Designing a minibinder for the small subunit of acetolactate synthase

Let us begin with the surface our binder covers: a lysine-rich helix, a short loop and the strand that follows, all on the small subunit of bacterial acetolactate synthase.

Here is the target: MTERHTLALLLENTAGSLSRVAGLFSARAYNIESLSVAPTEDPTISRMTVVTSGSPQIIDQIVKQLNKLIDVIVLVDLSDGLRVERELLLVKMRYDSDLEKEKILKAVGKLEGVFLDTPEEVYTAQITGSSAQLDEFVRLVDSSILELARSGTLGLQLGPKSLSSK

And here is the starting minibinder, 68 residues long: GKDYTVSEDEDFILILFKNGSFIVAYDTEEGEKYLFYSKKTLRPIPIPVKDEEGLEEVIKKFEELENE

Predicted starting complex, target first:
């Protein structure tokens, strides 16, 4: 009944375009699990990845409403095919014991993370993975976390098809 | 004397050297994977391990990497 969908959009990079997308979700109480946006190789166009959930009817409404926005050039529902999804985590962690230290080293190592800073008793790490992998990592080291920042999910369809403004 | 400690839980092995470098080992569907973290670089370097090689060979490879 409730389905998780990853939508990719190309938007004109103009004033208010992001606000109109977010406003659409807010005004209709649509779920936003994750939202990321950054310019494409064309600085006048941005790519947005939105992860949302709902019934098939709600997902259809979201897609239709997004396509009606003048700023939206093209939209694809990445959940309809093969895709890659990735999220970046930056996390600062303190350990107070050798056991906590070992737990952090194992957790970061399993996701092939990179340590960015290691001052006394503190590790700052960069980790890339699926949203589920990052959720589990955070759960494992929760008691050690001083702060973290997650990018939100990026999604890209696999294969020769591309999302293009032309 | 040993210059390292080994700690193991259900799915992971940590080999922690006195100088702060370490190796993380875990099983994947494709076999055991060993990652080396140097205190200098702080990023994972895969250690290629053949099926017949054990912990001693992994540690020997680490010592070679540390000397480079």
């Amino acid at each position: 009944m409730t389905e998780r969908h990853t939508l990719a959009l190309l938007l004109e990079n103009t004033a208010g375009s992001l606000s109109r997308v977010a406003g659409l979700f807010s005004a209709r109480a649509y779920n936003i699990e994750s939202l990321s946006v950054a310019p494409t190789e064309d600085p006048t166009i941005s790519r947005m990845t939105v992860v949302t959930s709902g019934s098939p009817q709600i997902i259809d409404q979201i897609v239709k409403q997004l396509n009606k926005l003048i700023d939206v050039i093209v939209l694809v529902d990445l959940s309809d095919g093969l895709r890659v999804e990735r999220e970046l985590l930056l996390v600062k962690m303190r350990y107070d014991s050798d056991l906590e230290k070992e737990k952090i080293l194992k957790a970061v190592g399993k996701l092939e993370g990179v340590f960015l800073d290691t001052p006394e008793e503190v590790y700052t790490a960069q980790i890339t993975g699926s949203s589920a992998q990052l959720d589990e990592f955070v759960r494992l080291v929760d008691s050690s976390i001083l702060e973290l920042a997650r990018s939100g999910t990026l999604g890209l369809q696999l294969g020769p098809k591309s999302l293009s403004s032309k | 004397g040993k210059d390292y400690t080994v700690s193991e839980d259900e799915d992971f092995i940590l080999i922690l050297f006195k100088n702060g470098s370490f190796i993380v080992a875990y099983d994947t569907e494709e076999g055991e994977k060993y990652l080396f973290y140097s205190k200098k670089t702080l990023r994972p370097i895969p250690i290629p391990v053949k099926d017949e090689e054990g912990l001693e060979e992994v540690i020997k490879k680490f010592e070679e990497l540390e000397n480079e």

Every structure and every change in binding comes from computation, with nothing measured in the lab. Each step edits the parent, our best design so far, and is compared with it. All edits are to the binder.

Step 1. We change Leu14 to Arg in the second strand and Tyr26 to Arg in the third. The starting design has no reliable pose, so neither has contacts we can name. Predicted binding by this variant trails that of the parent. It finds no reliable pose either, leaving us without a structural explanation.

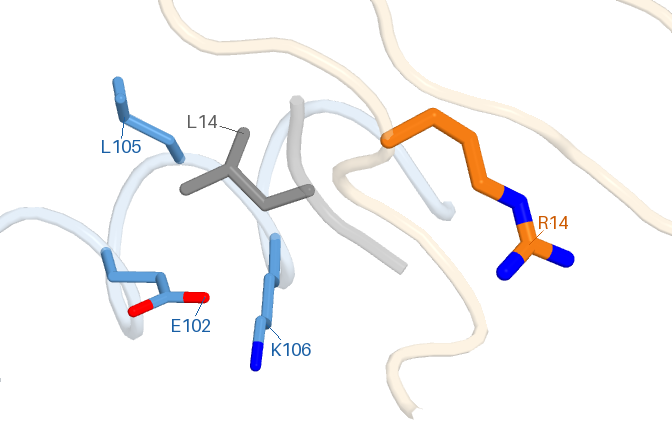
Leu14 to Arg near the target's Glu102, Leu105 and Lys106, with the old side chain gray, the new one orange and target residues blue. In every panel, a dashed line is a polar contact in that particular model; a bond that most other predictions lack is treated as absent in the text.

Step 2. Next is Tyr37 to Asn, in the fourth strand, again with no known contacts. This variant should, by prediction, bind less tightly than the parent. Asparagine is much smaller and has no ring, but with the pose still uncertain we cannot say whether that matters.

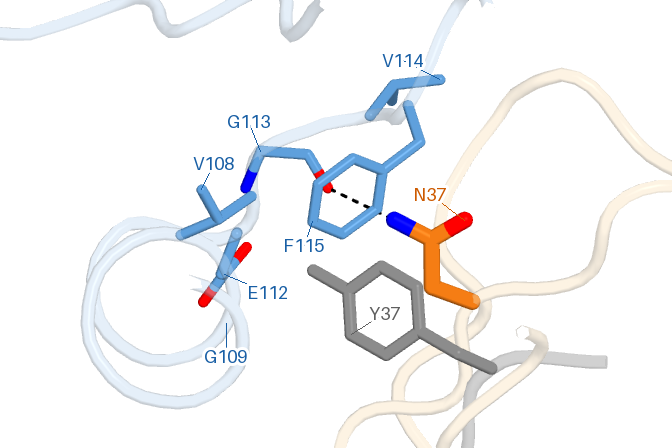
Tyr37 to Asn near the target's Gly109, Gly113 and Phe115.

Step 3. At the same position we try Tyr37 to Phe, removing only the hydroxyl. The modelled variant engages the target less strongly than the parent does. There is still no dependable pose, though the two results hint that both ring and hydroxyl may be useful.

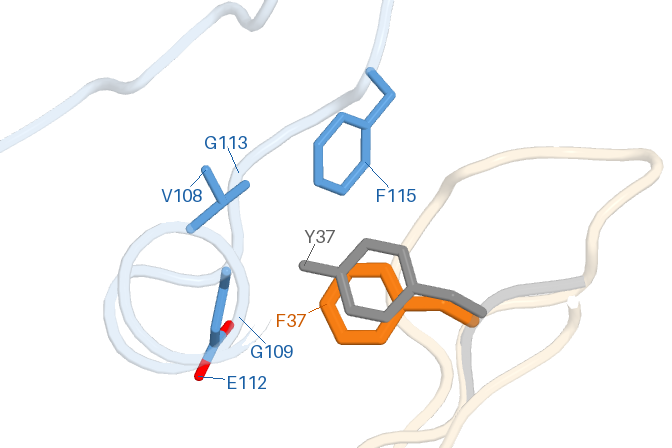
Tyr37 to Phe near the target's Gly109, Gly113 and Phe115.

Step 4. Now we change Leu42 to Gly, in a loop whose contacts are so far undefined. Predicted binding surpasses that of the parent, and we keep the edit. A credible pose emerges, with a backbone-to-backbone hydrogen bond between Gly42 and the target's Phe115. Glycine's flexibility may help the loop settle against that strand.

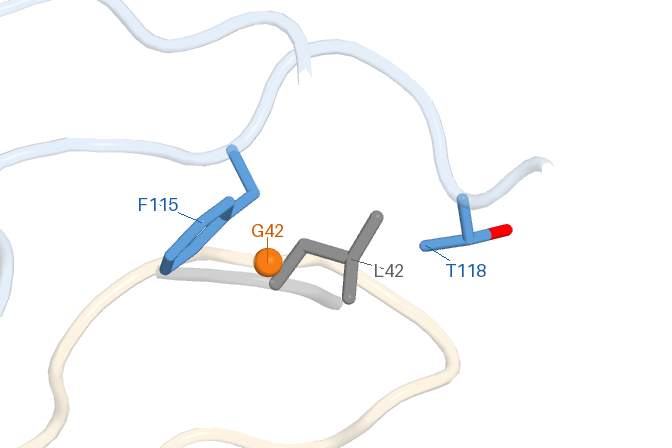
Leu42 to Gly near the target's Phe115 and Thr118.

Step 5. We change Phe12 to Met in the second strand, where the ring rests against the target's Lys106 and Lys110. The variant is expected to bind more tightly, and it becomes the parent. Methionine touches the same lysines, while the binder's neighboring Asp11 gains a salt bridge to Lys110. Perhaps a flexible side chain fits their long hydrocarbon stems better and lets the charges meet.

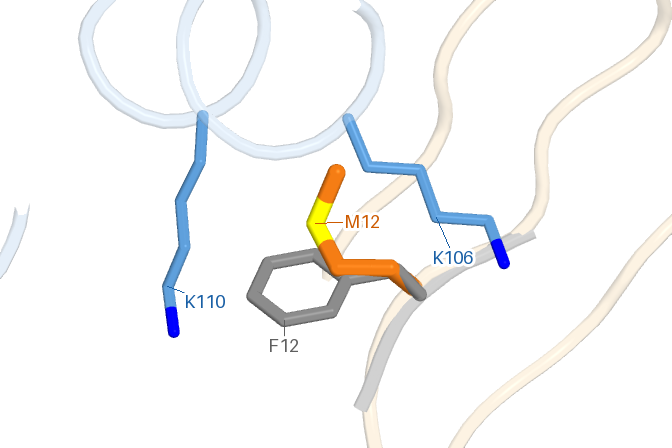
Phe12 to Met beside the target's Lys106 and Lys110.

Step 6. We pair Ser7 to Pro with Phe22 to Leu. Ser7, in the first strand, hydrogen-bonds to the target's Glu102 and Lys106; Phe22, in the third, lies against its Leu105 and Phe115. The modelled variant engages the target far less strongly than the parent. Its pose becomes uncertain. Proline lacks the hydroxyl and can disrupt a strand, while leucine offers less surface, so either could be responsible.

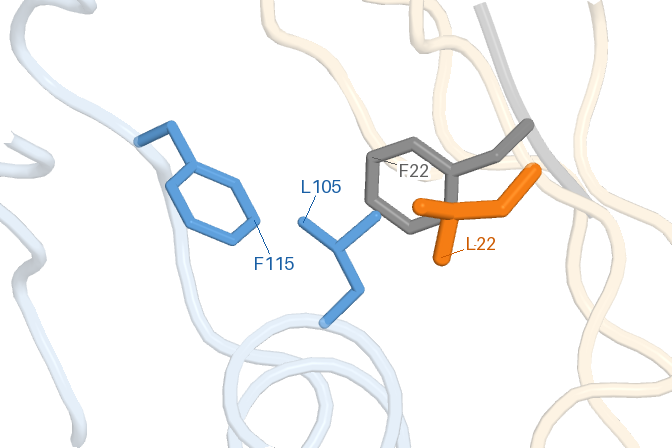
Phe22 to Leu, overlaid on the parent's pose, beside the target's Leu105 and Phe115.

Step 7. Here we combine Asp9 to Asn with Phe22 to Ile. Asp9, in the first strand, forms a salt bridge with the target's Lys106, and Phe22 touches Leu105 and Phe115. Predicted binding falls far behind the parent's. Asn9 only grazes Lys106, and Ile22 keeps Leu105 but loses Phe115. Both losses plausibly contribute.

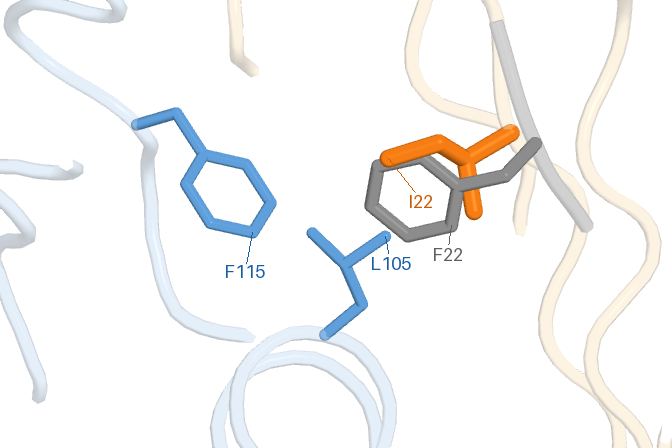
Phe22 to Ile beside the target's Leu105 and Phe115.

Step 8. We change Leu35 to Arg in the fourth strand, where leucine leans on the target's Glu112. The variant is expected to bind far less tightly than the parent. No reliable pose remains. Although arginine could pair with glutamate, this spot may need leucine's particular nonpolar shape.

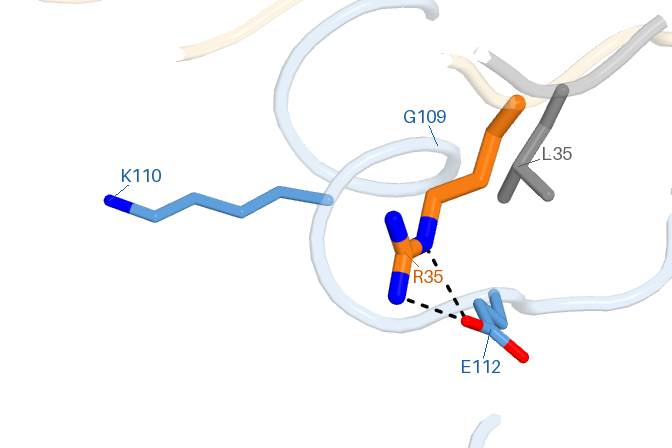
Leu35 to Arg near the target's Gly109, Lys110 and Glu112.

Step 9. We try Phe22 to Tyr alone, adding a hydroxyl to the ring that meets the target's Leu105 and Phe115. In the model, this variant engages the target much less strongly than the parent. The pose is lost, suggesting that this hydrophobic patch has no room or partner for a hydroxyl.

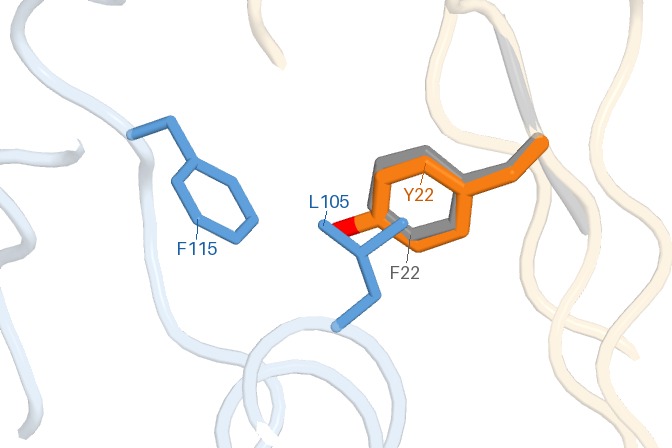
Phe22 to Tyr, overlaid on the parent's pose, beside the target's Leu105 and Phe115.

Step 10. We repeat Phe22 to Tyr and add Leu16 to Gln. Leu16, in the second strand, just brushes the target's Lys101 and Leu105, close to Phe22's patch. Predicted binding trails the parent's by a wide margin. Again no pose is dependable. Tyrosine did this by itself, so we learn little about glutamine.

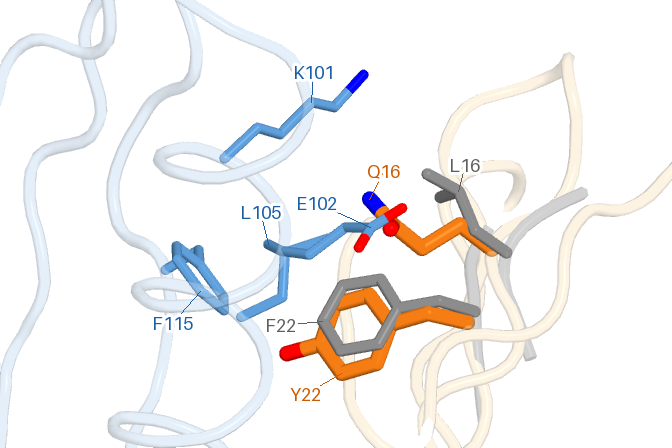
Phe22 to Tyr and Leu16 to Gln, overlaid on the parent's pose, near the target's Lys101, Leu105 and Phe115.

Step 11. We combine Leu16 to Lys with Pro44 to Ala. Leu16 lightly touches the target's Lys101 and Leu105, and Pro44, in a loop, sits against its Glu112. The prediction is that this variant should bind much less tightly than the parent. We cannot place it reliably. The new lysine may be repelled by Lys101, or alanine may loosen the loop.

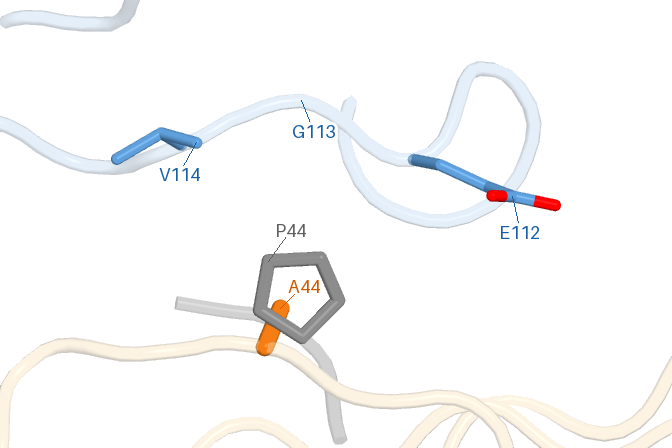
Pro44 to Ala, overlaid on the parent's pose, near the target's Glu112, Gly113 and Val114.

Step 12. Now come Leu35 to Val and Tyr37 to Ala. Leu35 contacts the target's Glu112, while Tyr37 covers Gly109, Gly113 and Phe115 and hydrogen-bonds to the Gly113 backbone. The modelled variant engages the target far more weakly than the parent. It has no settled pose. Glycines leave exposed backbone that a ring can cover, and shrinking both side chains probably leaves a gap.

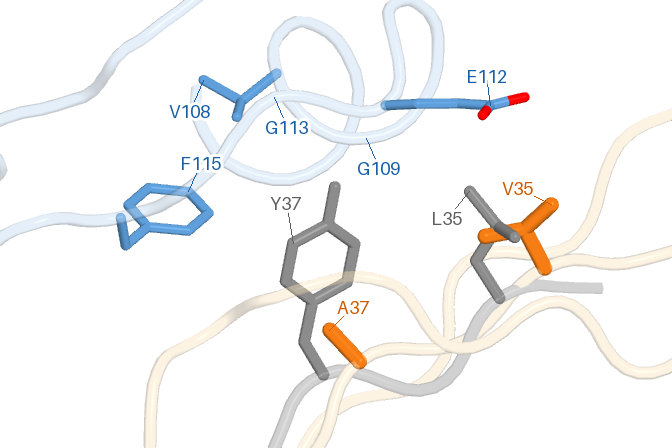
Tyr37 to Ala and Leu35 to Val, overlaid on the parent's pose, near the target's Gly109, Glu112, Gly113 and Phe115.

Step 13. We pair Leu14 to His with Phe22 to Lys. Leu14 nestles against the target's Glu102, Leu105 and Lys106, sharing Leu105 with Phe22. Predicted binding drops far below the parent's. The pose again becomes uncertain, likely because polar groups suit this nonpolar patch poorly, though we cannot separate the edits.

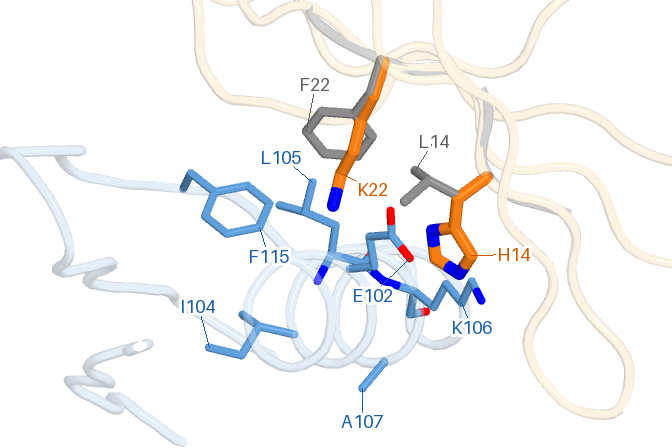
Leu14 to His and Phe22 to Lys, overlaid on the parent's pose, near the target's Glu102, Leu105, Lys106 and Phe115.

Step 14. We change Tyr26 to Phe and Glu68 to Gln. Tyr26 rests on the target's Lys110 and hydrogen-bonds to Glu112; Glu68, the binder's last residue, makes no steady contact. This variant is expected to bind more tightly than the parent, so both edits go forward. Phe26 still rests on Lys110 without the hydrogen bond, and Gln68 remains unengaged. The hydroxyl seems dispensable, but the contacts do not explain the gain.

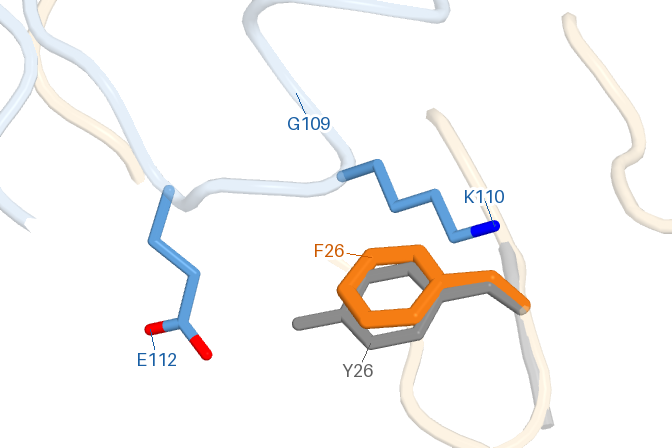
Tyr26 to Phe near the target's Gly109, Lys110 and Glu112.

Step 15. We combine Asp11 to Glu with Tyr34 to Trp. In the current parent, Asp11 only just reaches the target's Lys110 from its loop, and Tyr34, in the fourth strand, has no steady contact. The modelled variant engages the target more strongly, and we keep both edits. Glu11 forms a salt bridge with Lys110, and the binder's Leu16 now sits against Leu105. Glutamate's extra reach is a plausible reason, although Trp34, also without steady contact, could help indirectly.

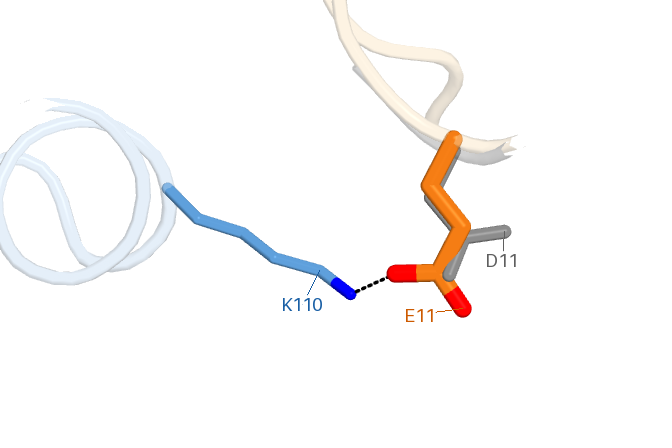
Asp11 to Glu beside the target's Lys110.

Step 16. We try Lys33 to Ala with Gly42 to Leu. Lys33, in the fourth strand, forms a salt bridge with the target's Glu112, and Gly42 bonds to the Phe115 backbone. Predicted binding trails that of the parent. Ala33 loses the salt bridge, while Leu42 keeps the backbone bond and adds packing against Phe115. So that bond does not require glycine. The missing charge pair may be the cost, though glycine also outperformed leucine in step 4.

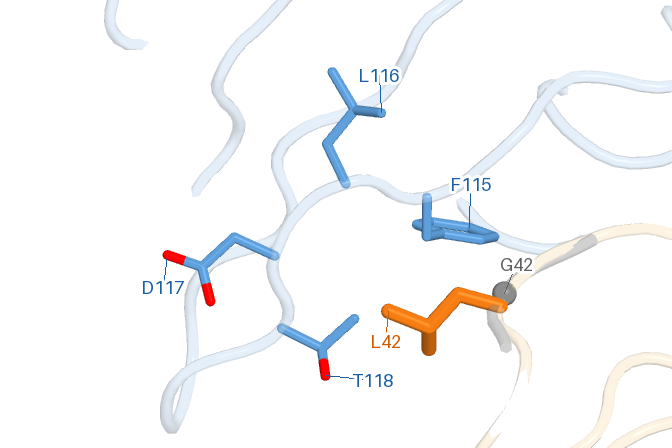
Gly42 to Leu near the target's Phe115, Leu116, Asp117 and Thr118.

Step 17. We change Leu55 to Ile in the binder's helix, where it has no steady target contact. The variant is expected to bind about as well as the parent, which we retain. Isoleucine makes no contact either, consistent with a conservative swap away from the interface.

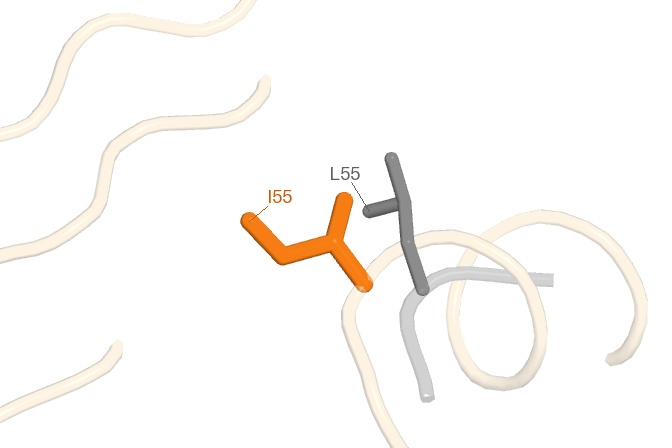
Leu55 to Ile, with no target residue close enough to draw.

Step 18. We change Glu32 to Ile in the fourth strand, another position without steady contact. In the model, the variant engages the target about as strongly as the parent, and we leave the edit behind. Isoleucine also stays clear of the target, which may be why losing the charge matters little.

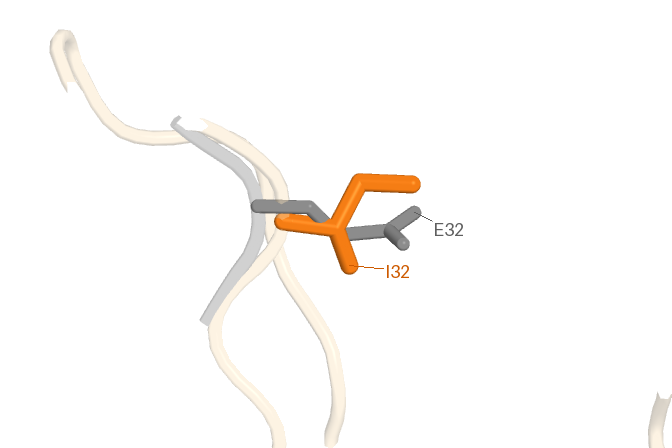
Glu32 to Ile, with no target residue close enough to draw.

Our best design is therefore the one from step 15, carrying Asp11 to Glu, Phe12 to Met, Tyr26 to Phe, Tyr34 to Trp, Leu42 to Gly and Glu68 to Gln. It has a well-defined modelled interface and is predicted to bind far better than the starting design.

Here is its sequence: GKDYTVSEDEEMILILFKNGSFIVAFDTEEGEKWLFYSKKTGRPIPIPVKDEEGLEEVIKKFEELENQ

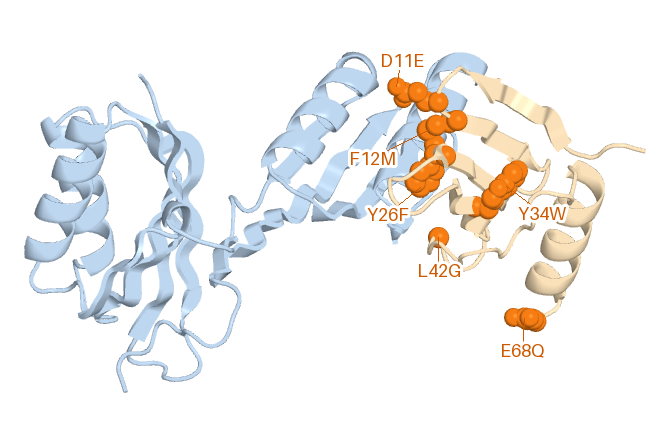
The final complex, with the target pale blue, the binder pale orange and side chains that differ from the start as orange spheres.

So what does this target want? The predictions favor a nonpolar sheet face laid across its helix. The binder's Phe22 spans the target's Leu105 and Phe115, with Leu14 and Leu16 also meeting Leu105. The binder's Tyr37 and Val24 cover the target's Gly109, and Tyr37 bonds to the Gly113 backbone. Met12 and Phe26 offer nonpolar surfaces to the target's lysines, while Leu35 and Pro44 rest on its Glu112.

Around that center, the predictions favor complementary polar groups: the binder's Asp9 for Lys106, Glu11 for Lys110, Lys33 for Glu112, and Ser7 for Glu102 and Lys106. In the loop they favor Gly42, bonded to the target's Phe115 backbone, with Arg43 alongside against Val114.

They argue against adding charge or polarity to the nonpolar face, shrinking its side chains or removing its bordering salt bridges. Much of that evidence comes from paired edits; the clearest single warnings are tyrosine at binder position 22 and arginine at position 35.